# Fitting a minibinder to a Halobacteriovorax 8-oxo-dGTP diphosphatase

A phenylalanine on one of the target's strands offers its ring to the binder, with leucine, isoleucine and cysteine close by and polar residues around the edge. The target is 8-oxo-dGTP diphosphatase from Halobacteriovorax, and the binder is a helical protein of 66 residues. Every structure and effect on binding here is a computed estimate, and none has been measured.

Target: MVTPVSIVILIRSIEKGSLELWMQERVEDGPLNGLLEFPGGKIEAGEDSHQAARREFLEEASVSLSKTFLFKIKTHTYKDRSVCLFVHFAQGDDVSPANGQWFKFNFNEMSLPYKERLPEVNYEIIDDLLNYIDRHQRAGMLENIWAQKS

Starting binder: QKIRKLSKKEEEVLQYLLTKLINGEPVSKKEIKKLKKFAKILKGYPKDTSQYHIYQDLKMLLDKIQ

In silico complex, binder last:
């Protein structure tokens, strides 16, 4: 069984060489306790992945996002269950979310900070996202990452 | 409608083309036709499945390039 899950990576302070991502600390009875993760949850029948992303972010971080942008669809397998991750990002410069923290990332680092706190799947997603944004910024096309018509 | 399950090879092609589409990479008319065929197959899945939600995002992406 592969559960459809949407997550949202809220991004702020995109500068030459750095940005900040919103992450929350996972609380569970198990080995994932204390690890950093993105707000998100199961996509319910009757909504699409963008609607689920916005709903979960409101529930978990207390902010209504108007737009989310699909970045990646990735299957990830835990011990005896699998999820299909619908990874979204969103603009966070004028957003004050709750129940988490902003984490700074530099584009030129070969090893991501917080590696001991990042599940491998999140490490890979962050690395891909940083490269995606860096590529657009280097090409003078940064504003294209926010190009979505309602 | 009856549910058509994708083969392993078809899933690999779908993933490849879907990734191109998400990244904004150019897709040929032949590739678009394949994506539309996949969309039709995925639309037939139950609405609580990952396959149906992939269809939803695929449809939105395809609509942007039309």
């Amino acid at each position: 069984m592969v559960t459809p899950v949407s997550i949202v990576i809220l991004i702020r302070s995109i500068e030459k060489g750095s940005l900040e991502l919103w992450m929350q600390e996972r609380v569970e009875d198990g080995p994932l306790n204390g690890l950093l993760e993105f707000p998100g949850g199961k996509i319910e029948a009757g909504e699409d992945s963008h609607q689920a992303a916005r709903r979960e972010f409101l529930e978990e971080a207390s902010v209504s996002l108007s737009k989310t942008f699909l970045f990646k669809i990735k299957t990830h397998t835990y011990k005896d269950r699998s999820v299909c991750l619908f990874v979204h990002f969103a603009q966070g410069d004028d957003v004050s979310p709750a129940n988490g923290q902003w984490f700074k990332f530099n584009f030129n680092e070969m090893s991501l900070p917080y590696k001991e706190r990042l599940p491998e799947v999140n490490y890979e997603i962050i690395d891909d996202l940083l490269n995606y944004i860096d590529r657009h910024q280097r090409a003078g096309m940064l504003e294209n990452i926010w190009a979505q018509k309602s | 409608q009856k549910i058509r399950k994708l083969s392993k090879k078809e899933e690999e092609v779908l993933q490849y083309l879907l990734t191109k589409l998400i990244n904004g990479e150019p897709v040929s008319k032949k590739e678009i036709k394949k994506l539309k065929k996949f969309a039709k197959i995925l639309k037939g899945y139950p609405k609580d499945t990952s396959q149906y939600h992939i269809y939803q995002d695929l449809k939105m992406l395809l609509d942007k390039i039309q």

The binder's third helix lays H53 and I54 against that phenylalanine, F86, while D57 hydrogen-bonds to the target's S49 and H50. From the first helix, I22 reaches the target's L70, F71 and I73. Each mutant is made from the parent sequence, the best design so far, and compared with it.

## D48->R and Q56->A

With D48->R and Q56->A, the mutant ranks lower. The binder's loop residue 48 hardly meets the target as either side chain, but Q56 on the third helix rests against the target's D48, a contact alanine cannot keep. Binder M60 also loses its contacts, and D57 its hydrogen bond to target H50. A few new nonpolar contacts apparently fail to compensate.

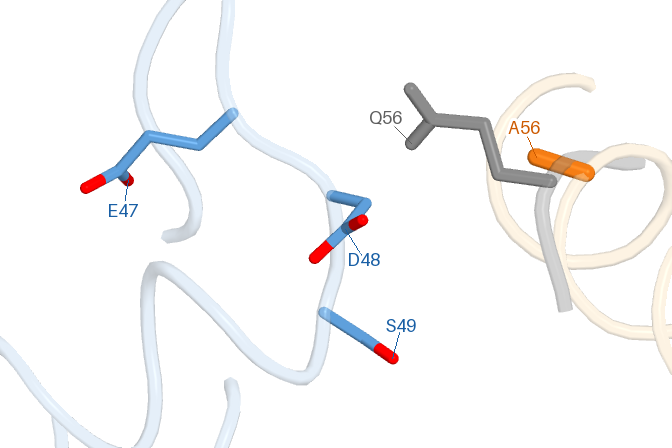
Q56->A beside target E47, D48 and S49, with the old side chain gray, the new one orange and target residues blue. Throughout, dashed lines are the polar contacts of just the one model drawn; the text goes by what most predictions agree on, which may be fewer bonds.

## K47->G, T49->N, S50->D and L61->I

Together, K47->G, T49->N, S50->D and L61->I bring a large predicted loss. No convincing complex emerges. Only S50 is well engaged in the parent, hydrogen-bonding to the backbone of target V2 and touching C84. A carboxylate may suit that spot poorly, but the swaps cannot be separated.

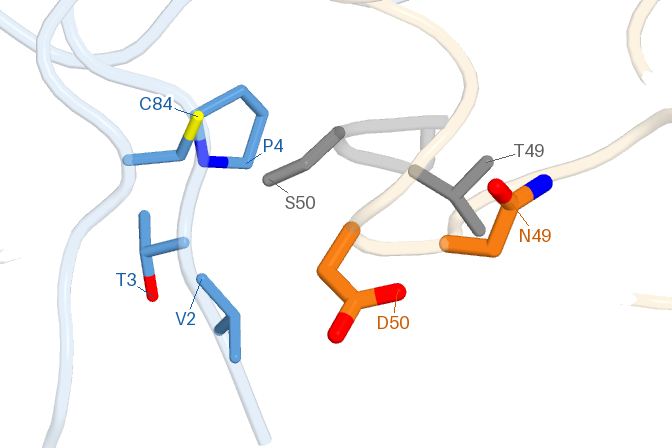
S50->D and T49->N, laid onto the earlier pose, near target V2, T3, P4 and C84.

## L18->M

L18->M comes out far behind in the prediction. The binder no longer has a reliable placement, although this first-helix leucine only grazes target I73. So slight a contact does not explain the result.

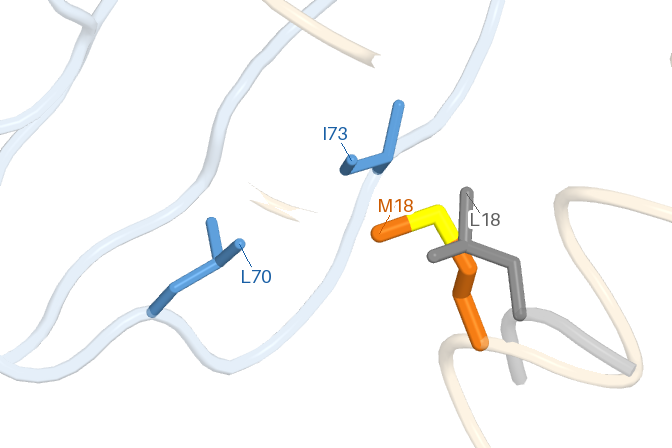
L18->M near target L70 and I73.

## K64->M

The K64->M mutant ranks far lower. This lysine, late in the third helix, just brushes target Q148, and with an uncharged methionine the binding mode becomes uncertain. The contacts offer no clear cause.

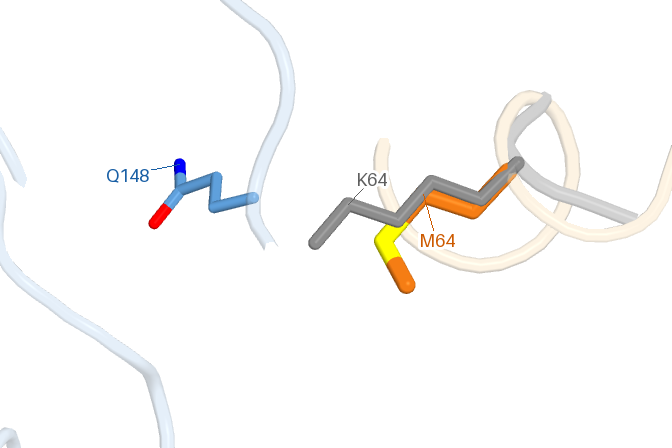
K64->M, laid onto the earlier pose, near target Q148.

## M60->F

With M60->F, the modelled interaction gets much weaker. Methionine on the third helix lies against target D48 and H50, whereas the ring meets K149 instead, and the bond from binder D57 to H50 disappears. A rigid aromatic group may fit this polar edge less readily than a flexible chain.

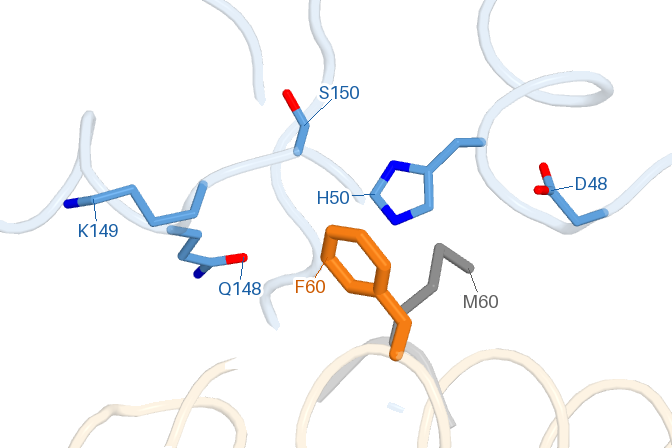
M60->F among target D48, H50, Q148, K149 and S150.

## K64->A

K64->A gives a large predicted loss. Trimming the lysine beside target Q148 again leaves the complex unsettled. Its marginal contact accounts for this no better than before.

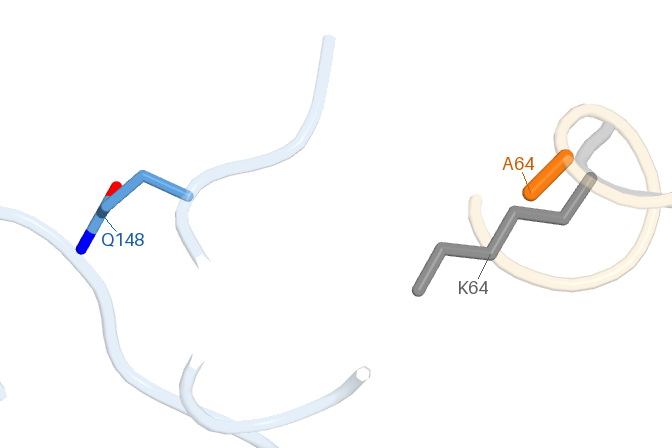
K64->A near target Q148.

## Q15->N, I54->M, Q56->D and K64->R

The mutant carrying Q15->N, I54->M, Q56->D and K64->R falls far behind in the prediction. No dependable arrangement is found. The swaps alter the side chain on target F86 and put an acid where it could repel target D48, besides changing peripheral residues near I73 and Q148. Any could contribute. Position 64 stays positive here, which is not enough to rescue the combination.

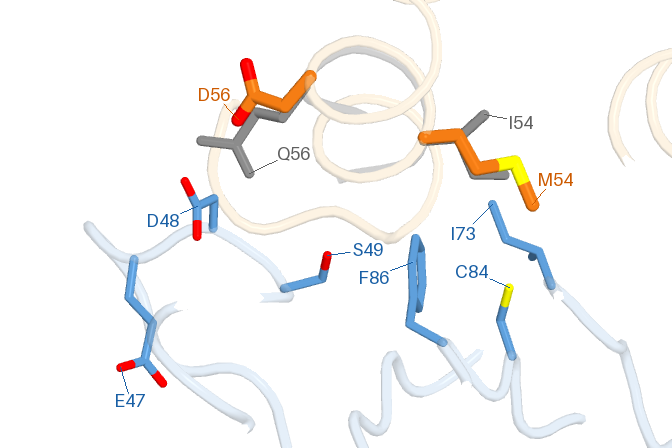
I54->M and Q56->D near target E47, D48, S49, I73, C84 and F86.

## S50->T

S50->T ranks higher. Threonine keeps serine's hydrogen bond to the target's V2 backbone and its contact with C84. With the partners unchanged, my inference is that the added methyl group suits this largely nonpolar corner. The mutant becomes the parent sequence.

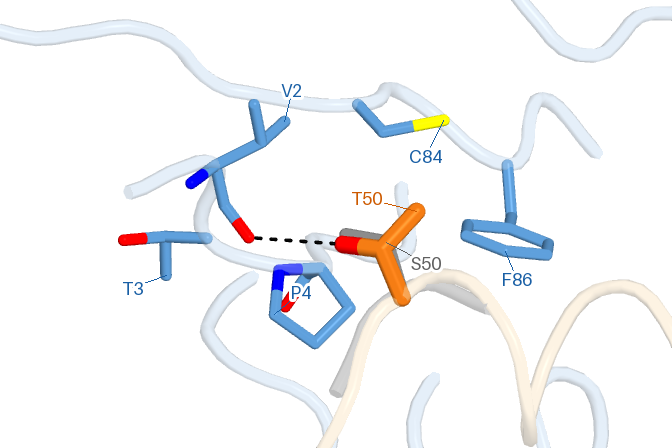
S50->T near target V2, T3, P4, C84 and F86.

## I54->V and M60->F

Pairing I54->V with M60->F makes the modelled interaction much weaker. Valine still reaches target F86, but the phenylalanine leaves D48 and only skims H50, and binder D57 again loses its bond to that histidine. Since M60->F fares badly alone, this says little about valine.

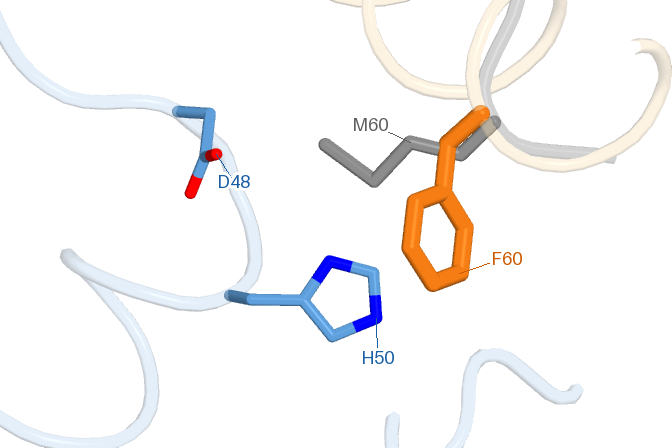
M60->F beside target D48 and H50.

## M60->S and K64->E

M60->S with K64->E is a predicted loss. Serine seems too short to reach target D48 and H50, and glutamate gives up the hydrogen bond that K64 makes to target Q148 in this parent. The link between binder D57 and target H50 goes too, so this end of the helix is less well attached.

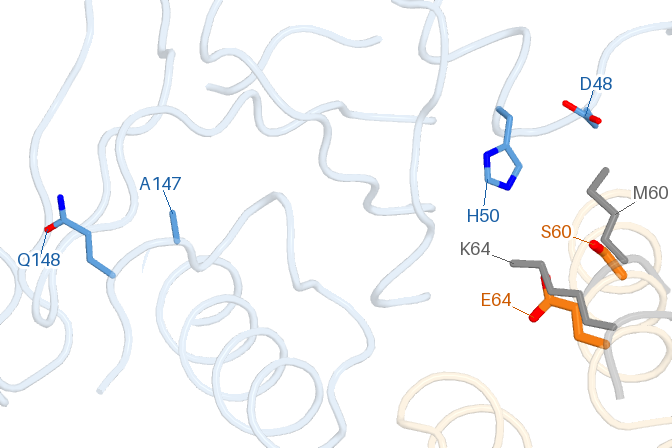
M60->S and K64->E near target D48, H50, A147 and Q148.

## I22->Q and K47->V

With I22->Q and K47->V, the design ranks far lower. The binder sits differently: residue 22 leaves target L70, F71 and I73 to hydrogen-bond with S49 and lean on H50. Binder K47 had little contact to lose, so I suspect the polar amide, a poor match for that hydrophobic patch, though it is not tested alone.

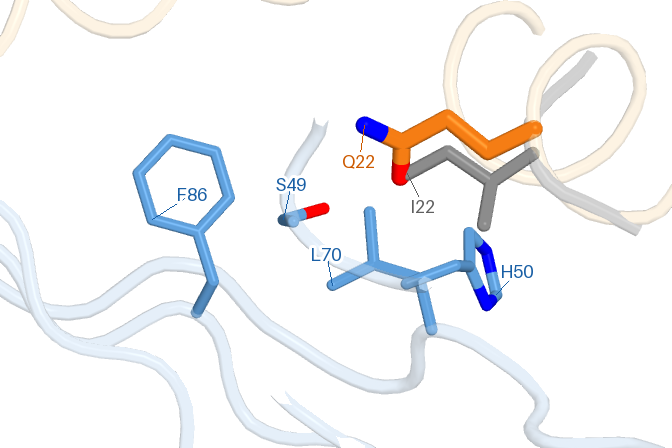
I22->Q, with the old binder laid onto the new pose, near target S49, H50, L70 and F86.

## N23->K

N23->K comes out behind in the prediction. Where asparagine on the first helix only brushes target F71 and Y132, lysine lies against them and forms a salt bridge with D128. However, it also approaches the positive target K72, and binder D57 loses its bond to H50. Those costs may outweigh the new contacts in this setting.

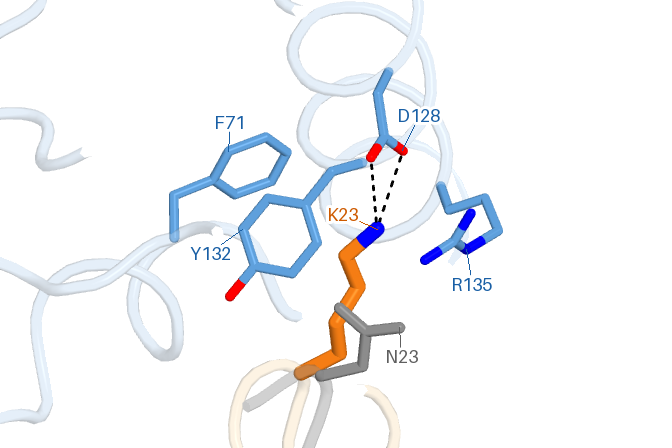
N23->K among target F71, D128, Y132 and R135.

## N23->K and T50->A

Combining N23->K with T50->A yields a predicted gain. Lysine makes the same aromatic contacts and salt bridge, and this time binder D57 keeps its bond to target H50. Alanine gives up the hydrogen bond to target V2 but stays on C84, while binder I54 now reaches I73.

T50->A is the only difference from the previous mutant, so it turns the result around when K23 is present. Perhaps a lone methyl keeps the nonpolar contact while letting the helix settle better. Both swaps enter the parent sequence.

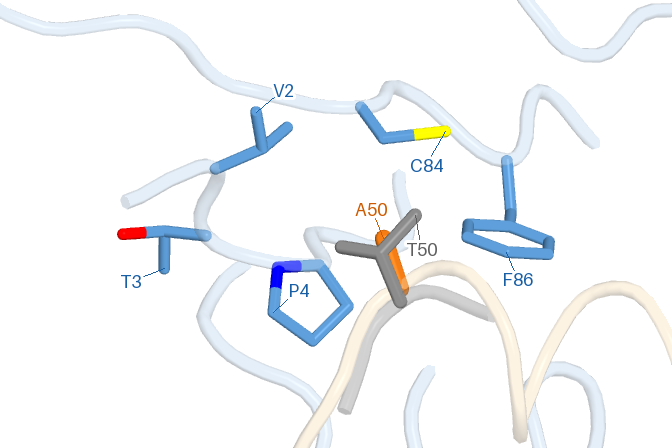
T50->A near target V2, T3, P4, C84 and F86.

## E12->K

E12->K leaves the ranking essentially unchanged. Neither side chain at this first-helix position holds a lasting contact with the target, which probably explains why reversing the charge is tolerated. The parent keeps E12.

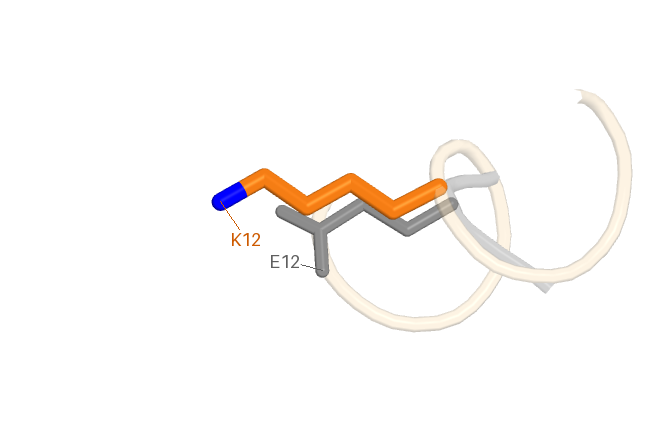
E12->K, with no target residue near enough to be drawn.

## K2->F, Q15->F, T19->N and D57->E

With K2->F, Q15->F, T19->N and D57->E, the modelled interaction gets stronger. Near the binder's N-terminus, F2 meets target V2, T75 and C84, where lysine had no stable partner. F15 lies along target I73, K74 and T75. It surrenders the hydrogen bond Q15 makes to the I73 backbone in the parent, but N19, one turn along and previously unengaged as threonine, takes that over and touches K72.

The longer E57 retains the bonds to target S49 and H50 and extends its contact from L70 to I73 and F86. Binder E25 gains a salt bridge to target R135, while Q56 and M60 lose their contacts. Broader coverage of the strands plausibly explains the result, though no single swap can be credited. All four are carried forward.

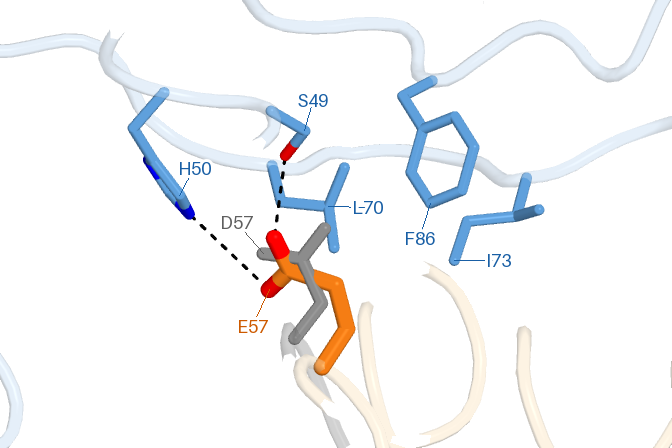
D57->E among target S49, H50, L70, I73 and F86.

## I22->V and E57->A

The mutant with I22->V and E57->A ranks lower. Valine holds target L70 and F71 but no longer reaches I73. Alanine cannot hydrogen-bond to target S49 or H50 and scarcely touches the hydrophobic residues beside them. Binder F15, N19 and A50 also shed contacts, suggesting that the shorter side chains loosen the wider fit. The parent stands.

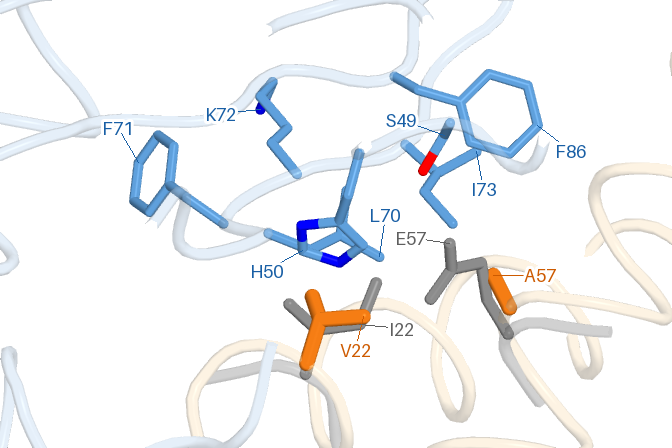
I22->V and E57->A near target S49, H50, L70, F71, K72, I73 and F86.

## What the target wants

The best design carries K2->F, Q15->F, T19->N, N23->K, S50->A and D57->E. It ranks far above the start, with a confidently predicted interface.

Final binder: QFIRKLSKKEEEVLFYLLNKLIKGEPVSKKEIKKLKKFAKILKGYPKDTAQYHIYQELKMLLDKIQ

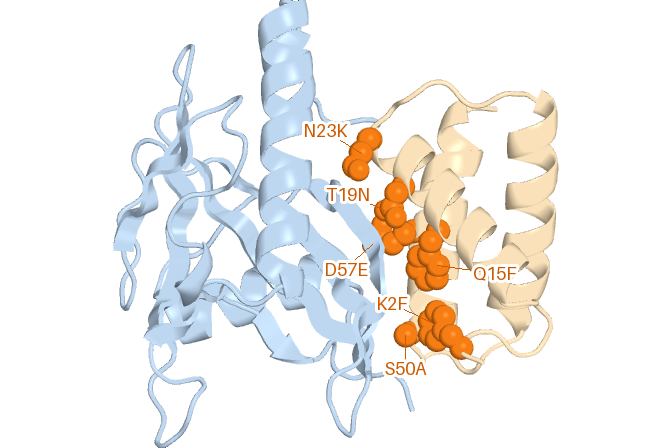
The final complex, with the target pale blue, the binder pale orange and side chains that differ from the start as orange spheres.

The predictions favor hydrophobic cover over the target's strands. Binder L18, I22 and I54 converge on target I73, H53 and I54 cover F86, and aromatic rings at binder positions 2 and 15 extend the surface to T75. Position 50 does best small and nonpolar against target P4 and C84, at least alongside K23.

Around that core, they favor an acid at binder position 57 that bonds to target S49 and H50; every mutant seen to break the H50 bond ranks lower. An amide at 19 serves the target's I73 backbone, and binder K23 and E25 pair with target D128 and R135, although K23 remains close to K72 and loses when introduced alone.

The modelled results argue against a polar residue at 22, shortening 22 and 57 together, or a phenylalanine at 60. They also favor leaving L18 and K64 in place, since replacing either costs more than its sparse contacts would suggest.